Side-chain swaps in a nanobody against flagellar protein FliS

Target sequence: MSFAHNQAMSAYRTAAAQVPPNVAVVKLYDLAIRSIRLAIVSLGEGKVEDTYIAVNKACQVLRGLTSNLRFSPDNDMADTLKSTYVANMIALHTAFGKPDAARRYAQIAEGLLELRNAWADIAGMPRAKSLLQRSTSNAVRTPL

Starting nanobody: EVQLVESGGGLVQAGGSLRLSCVASGIDIESLWLAWYRQPPGNERDWVATIVGEEIRYADSVKGRFTVSRDNAKNTLYLQMNSLEPEDTATYYCWDIVRNIWGQGTLVTVSS

The two are predicted to dock like this:
């Protein structure tokens, strides 16, 4: 079970006591994830400036998510989410220009996707499928 | 580990067509973030097309002439190249963007 899954389960546990959840939060996650995916695509096309713009957009969305958190004395969900968003913004910035940037962006996007899907369950929205990091061990070992 | 093997290159007359294949092993091809690149003789690699999930993007120089498709059952990515021009002469590569894994390349020569 990944660290992002553990964080998602913690946020989910607290939010499950609330009225139907905020569709806008899921849409903001989708925007952040789409921006990171665009960074990977732009990097793959050799478009360095577009990569930077996409990374910056993802960070802006994460800052927006952070600024809309509601903190409570008996609820550590907001503190946990803030730490997660800040860590993801740092990870995005640190990866830019590195040889393994695309792999790092993909990992960040998958972690955010786990959180997004936890919110989507609460909001009654469909879960989004991962197109990253899927392994099919049986296909791997097919000799040619 | 992920491996990519291109094939289908060869000599073709200008105006002709050719289909390249990229066979993936080690992972389902639909999970990969893939690009076609080409390296003309004596030049750097140029981006040709990208496929991620159902989204496909093309370089301006090949739009309308080249088509990317994927056969998940055969774990194969295709590049259909129509209306070929001598300027399309290059070694063509498929690339796993996320893992930074390249195929060995397949040579396409378009004669005038």
């Amino acid at each position: 079970m990944s660290f992002a899954h553990n964080q998602a389960m913690s946020a989910y546990r607290t939010a499950a006591a609330q009225v139907p959840p905020n569709v806008a939060v899921v849409k903001l996650y989708d925007l952040a994830i789409r921006s990171i995916r665009l960074a990977i695509v732009s990097l793959g096309e050799g478009k360095v400036e577009d990569t930077y713009i996409a990374v910056n957009k993802a960070c802006q969305v994460l800052r927006g998510l952070t600024s809309n958190l509601r903190f409570s004395p008996d609820n550590d969900m907001a503190d946990t989410l803030k730490s997660t968003y800040v860590a993801n913004m740092i990870a995005l910035h640190t990866a830019f220009g590195k040889p393994d940037a695309a792999r790092r962006y993909a990992q960040i996007a998958e972690g955010l996707l786990e959180l997004r899907n936890a919110w989507a369950d609460i909001a009654g929205m469909p879960r989004a499928k991962s197109l990253l990091q899927r392994s099919t061990s049986n296909a791997v070992r097919t000799p040619l | 580990e992920v491996q990519l093997v291109e094939s289908g290159g060869g000599l073709v007359q200008a105006g002709g067509s050719l289909r390249l294949s990229c066979v993936a092993s080690g992972i389902d091809i639909e999970s990969l973030w893939l690009a076609w690149y080409r390296q003309p003789p004596g030049n750097e690699r140029d981006w040709v097309a990208t496929i991620v999930g159902e989204e496909i993007r093309y370089a301006d120089s090949v739009k309308g002439r080249f088509t990317v498709s994927r056969d998940n059952a055969k774990n194969t990515l295709y590049l259909q190249m129509n209306s070929l021009e001598p300027e399309d002469t290059a070694t063509y590569y498929c690339w796993d963007i996320v893992r930074n894994i390249w195929g060995q390349g397949t040579l396409v020569t378009v004669s005038s």

Both chains are numbered sequentially, without an antibody numbering scheme. The site is a helical surface of FliS, where I40, V41 and G44 lie between R37 and E45, together with a loop near R134. The nanobody initially sets W33 against R37, I40 and V41, covers G44 with Y37, W95 and I97, and forms a salt bridge from R57 to E45.

All structures and binding changes here come from a model's prediction of each interface, not from measurement. Each mutant is built from, and compared with, the best design so far, called the incumbent.

1. D28G, in CDR1, leaves predicted binding about the same. The aspartate rests against target T136, while glycine only grazes target R141. That contact seems dispensable in this pose, and the starting design remains the incumbent.

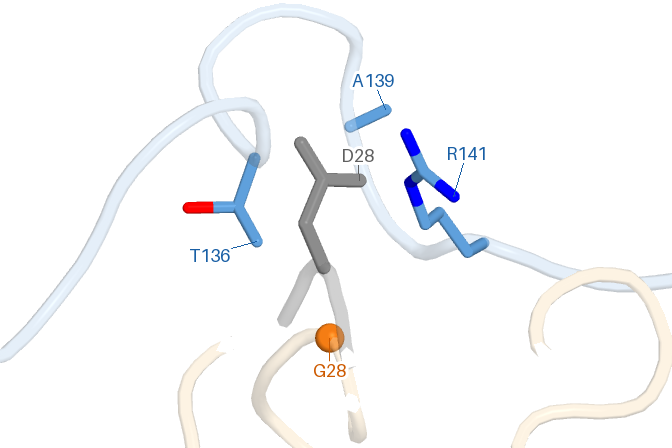
D28G with target T136, A139 and R141, showing the old side chain in gray, the new in orange and target residues in blue. Here and below, any dashes link polar atoms that lie close in one sampled model; the text counts only contacts that most of the models share.

2. R99L, in CDR3, also makes little difference to predicted binding. The arginine merely brushes target R134 and leucine finds no lasting partner, so little is at stake. The swap is not kept.

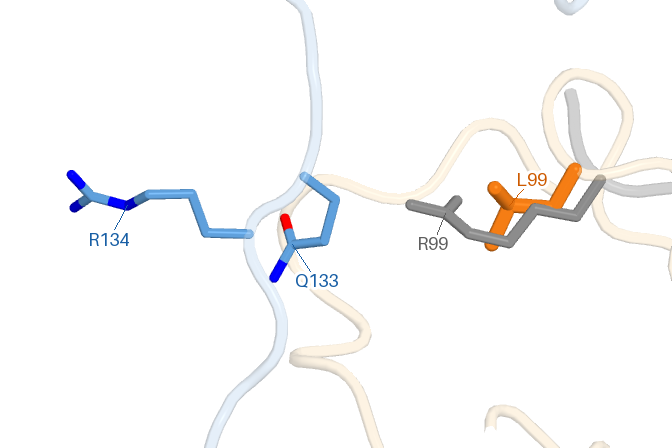
R99L with target Q133 and R134.

3. With I27P, in CDR1, the nanobody is predicted to bind more tightly. Isoleucine lies against target R134, whereas proline has no stable contact. Elsewhere, binder N100 gains a hydrogen bond to the backbone of target P99, and binder R57 leaves target V41. Proline restricts the backbone, so the benefit may come indirectly from loop shape. This mutant becomes the incumbent.

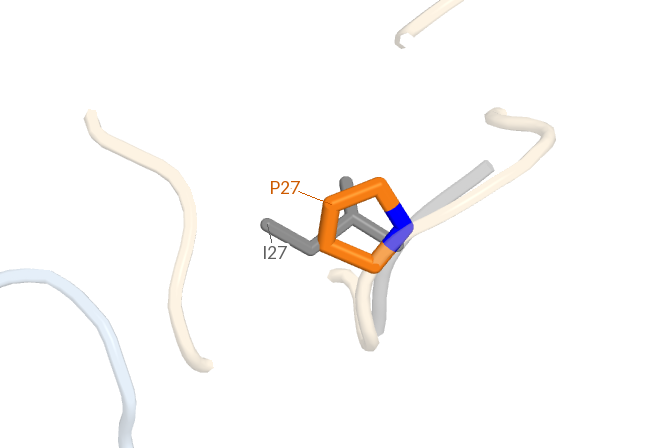
I27P, with the old binder laid onto the new pose and no target residue near enough to draw.

4. The CDR1 mutant W33E is predicted to bind far more weakly and is dropped. Tryptophan covers target R37, I40 and V41 and hydrogen-bonds to the L131 backbone. With glutamate, the model cannot place the nanobody reliably. A small, charged group is probably a poor cover for this largely nonpolar patch, even with an arginine nearby.

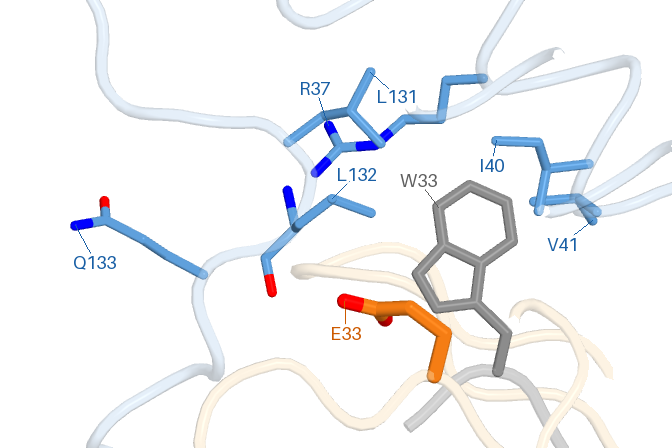
W33E with target R37, I40, V41, L131, L132 and Q133.

5. G53D and E55I, together in CDR2, are predicted to bind more weakly. D53 forms a salt bridge with target R37 that glycine cannot, and binder T50 gains a hydrogen bond to target E45. I55 loses the glutamate's faint contact with R37. Removing an acid near that arginine may be costly, but the two effects cannot be separated. The incumbent stands.

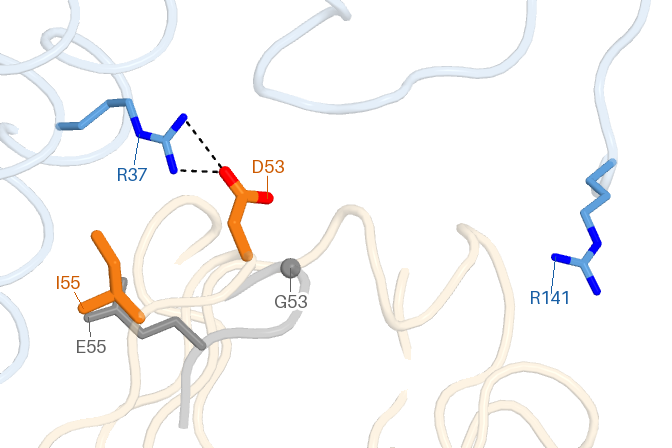
G53D and E55I with target R37 and R141.

6. Predicted binding is much weaker for T50E, in CDR2. Threonine sits just within reach of target G44 and E45, and the mutant has no dependable pose. A longer, negative side chain would plausibly crowd this spot and repel E45. It is discarded.

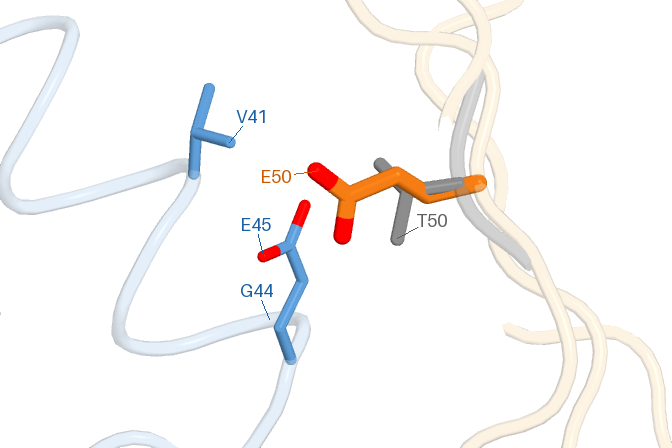
T50E laid onto the earlier pose, with target V41, G44 and E45.

7. Pairing T50E with E54R, also in CDR2, gives another mutant predicted to bind far more weakly. E54 has no regular target contact, and again no convincing complex emerges. T50E alone is enough for such a loss, so little can be learned about E54R. Neither is kept.

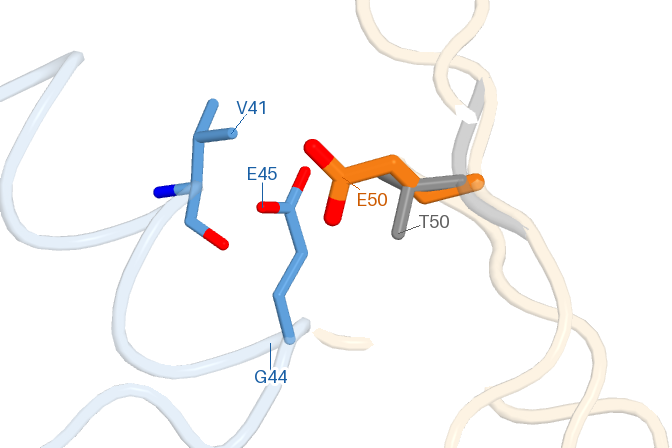
T50E from the double mutant, laid onto the earlier pose with target V41, G44 and E45.

8. D28K in CDR1 with E54K in CDR2 is expected to bind much more weakly. Neither acid holds a steady contact in the incumbent, yet the mutant's placement becomes uncertain. Lost contacts do not explain this, though two charge reversals may be unwelcome near a site rich in arginine and lysine. The incumbent is unchanged.

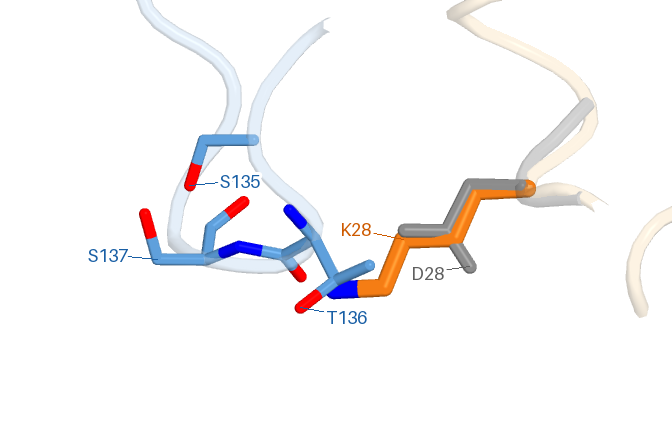
D28K laid onto the earlier pose, with target S135, T136 and S137.

9. The combination of W33F in CDR1 and G53D in CDR2 is predicted to bind more tightly. Phenylalanine keeps the packing on target R37, I40 and V41 but gives up the hydrogen bond to L131, while D53 adds a salt bridge to R37. The pose shifts: binder T50 hydrogen-bonds to target E45, binder V52 meets target V41, and CDR3 loses hydrogen bonds to target P99 and R103. Both swaps carry forward, their separate shares unresolved.

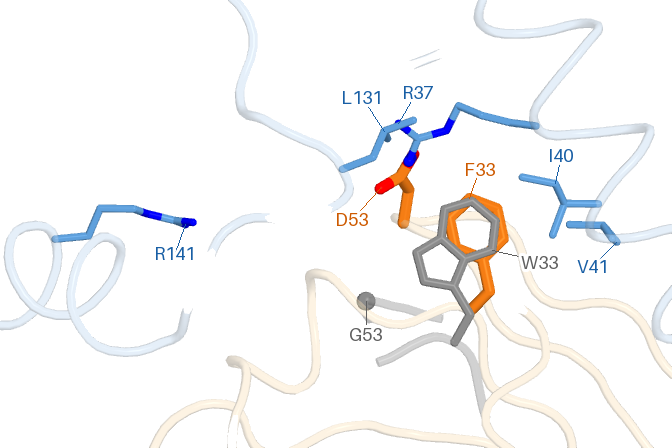
W33F and G53D with target R37, I40, V41, L131 and R141.

10. V52L, in CDR2, makes predicted binding tighter again. Valine reaches only target V41, but the longer leucine also meets R37 and L38, probably filling the nonpolar surface better. Binder F33 and R57 release V41, while binder D28 gains packing and hydrogen bonding with target Q133. This is the new incumbent.

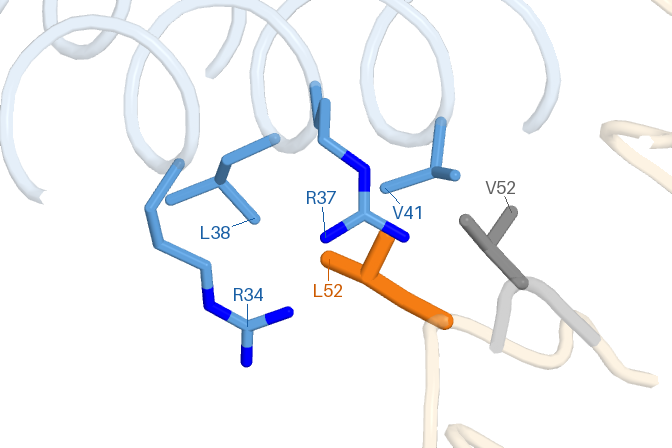
V52L with target R34, R37, L38 and V41.

11. The CDR1 reversal F33W is predicted to bind more weakly. Both rings contact target R37 and I40, and tryptophan adds L132. However, the pose moves, and binder D28 loses target Q133. New bonds to target G46, R103 and R134 do not make up the difference. The smaller ring appears to suit this arrangement better, so F33 stays.

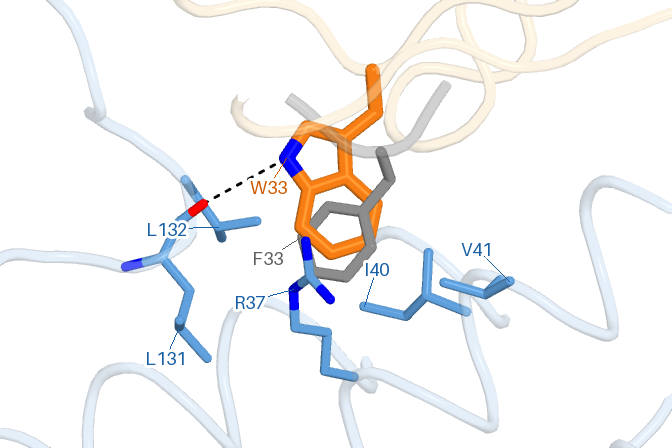
F33W with target R37, I40, V41, L131 and L132.

12. For D53S, in CDR2, the prediction is weaker binding. Aspartate now forms salt bridges with target R34 and R37, whereas serine offers just a hydrogen bond to R37. A hydrogen bond from binder D28 to target Q133 also goes. The negative charge seems to matter beside these arginines, and D53 is retained.

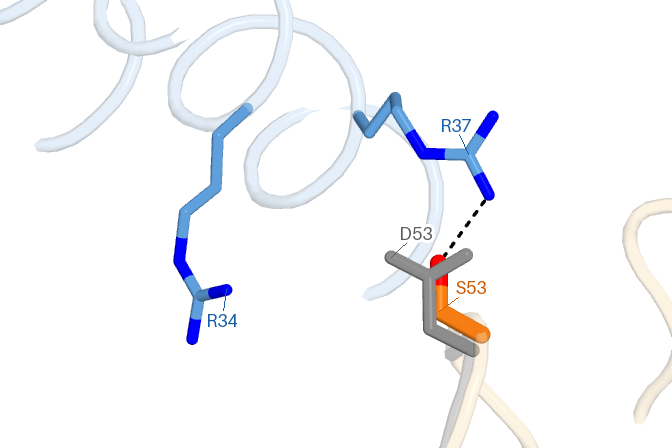
D53S with target R34 and R37.

13. T50N, in CDR2, is likewise predicted to bind more weakly. Threonine lies against target V41 and E45 and hydrogen-bonds to E45. Asparagine keeps the E45 contacts but trades packing on V41 for a hydrogen bond to its backbone, suggesting that threonine's methyl group is useful. Binder D28 also exchanges its backbone bond to target Q133 for a salt bridge with K129. T50 remains.

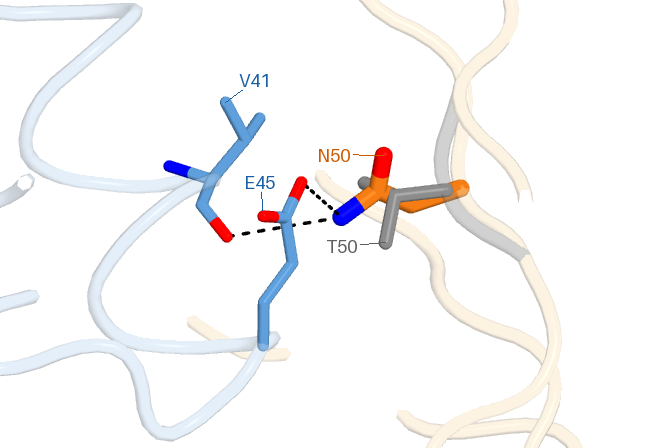
T50N with target V41 and E45.

14. D28G, in CDR1 of the current incumbent, is predicted to bind far more weakly. Aspartate now holds target Q133 through packing and through side-chain and backbone hydrogen bonds. Glycine scarcely reaches it, and the pose shifts. A swap that was neutral in mutant 1 is thus rejected here, apparently because the residue has since acquired a role.

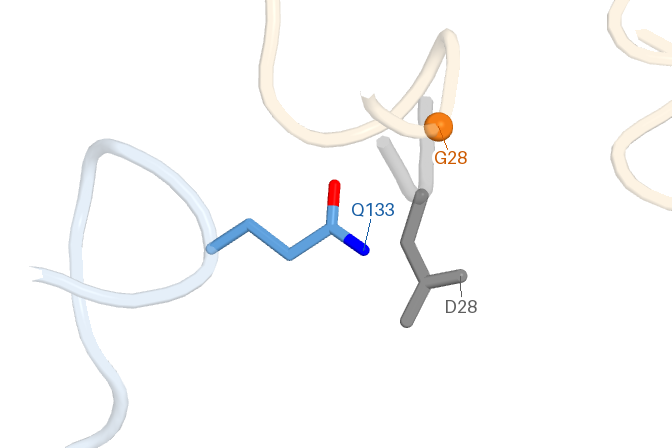
D28G with target Q133.

15. I97F, in CDR3, brings a large drop in predicted binding. Isoleucine sits on target G44, and phenylalanine spreads onto I40 and V41 as well, but binder D28 loses its hold on target Q133. Glycine lets a partner approach the helix closely, and the bulky ring may disturb that fit. I97 is kept.

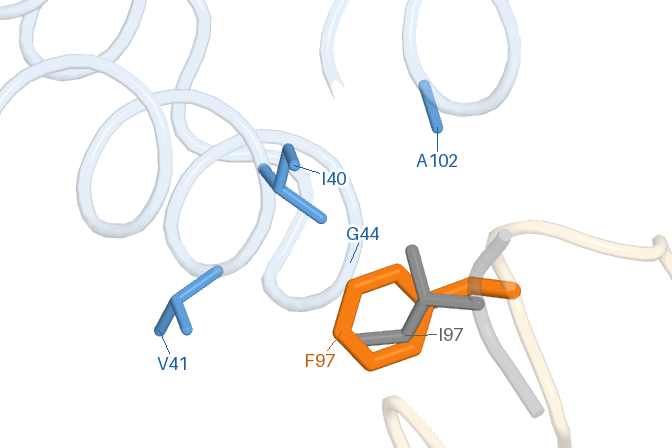
I97F with target I40, V41, G44 and A102.

16. With R57S in CDR2 and I97M in CDR3, the mutant is predicted to bind much more weakly and has no trustworthy pose. Serine cannot reproduce the arginine's salt bridge to target E45, although it removes a like charge near K47. Flexible methionine replaces the branched side chain over target G44. Either swap could be responsible, and both are dropped.

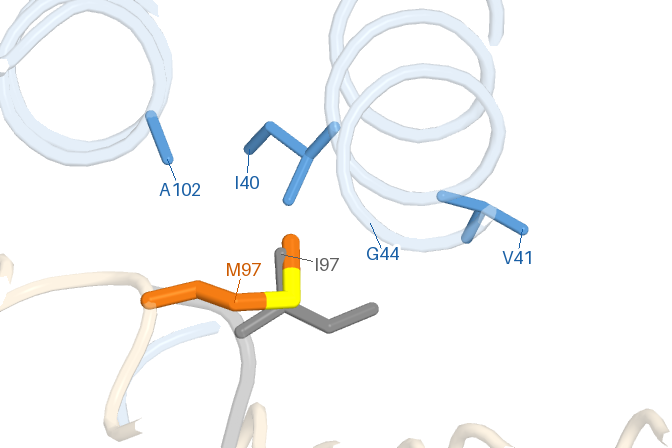
I97M with target I40, V41, G44 and A102.

17. P27Y, in CDR1, is predicted to bind about as tightly as the incumbent. Proline only skims target Q133 and R134, while tyrosine lies against both and L132. CDR1 gains hydrogen bonds to target S130 and S135, but binder D28 lets go of Q133. The gains and losses seem to cancel, and P27 stays.

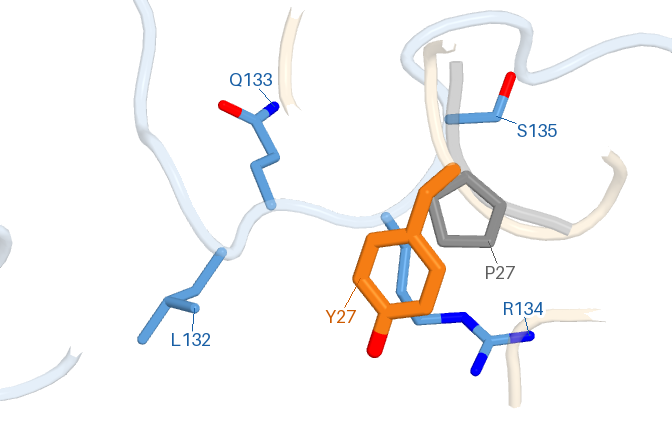
P27Y with target L132, Q133, R134 and S135.

The best design overall is mutant 10, carrying I27P, W33F, V52L and G53D. It is predicted to bind far more tightly than the starting nanobody, with a confidently modelled interface.

Final nanobody: EVQLVESGGGLVQAGGSLRLSCVASGPDIESLFLAWYRQPPGNERDWVATILDEEIRYADSVKGRFTVSRDNAKNTLYLQMNSLEPEDTATYYCWDIVRNIWGQGTLVTVSS

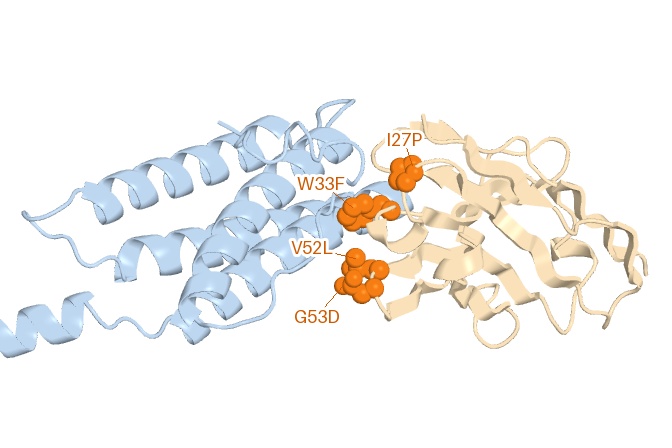
The final complex, with the target pale blue, the binder pale orange and the side chains that differ from the start as orange spheres.

Against FliS, the predictions favor closely fitted nonpolar side chains over target R37, L38, I40, V41 and G44: phenylalanine at binder position 33, leucine at 52 and isoleucine at 97. Binder Y37 and W95 also meet target G44, and V98 reaches target I40, R103 and A106, though these positions are untested.

Around this core, the predictions favor complementary polar groups. Binder D53 pairs with target R34 and R37, supported by binder E55 at R34. Target E45 takes a hydrogen bond from the small binder T50 and a salt bridge from R57. In CDR1, proline or tyrosine serves at 27; with proline, D28 holds target Q133 and E30 pairs with target K129.

The swaps to avoid, on these predictions, are glutamate at 33 or 50, asparagine at 50, serine at 53, glycine at 28 once it engages the target loop, and paired lysines at 28 and 54. Larger rings at 33 and 97 are also disfavored, even though they touch more of the target.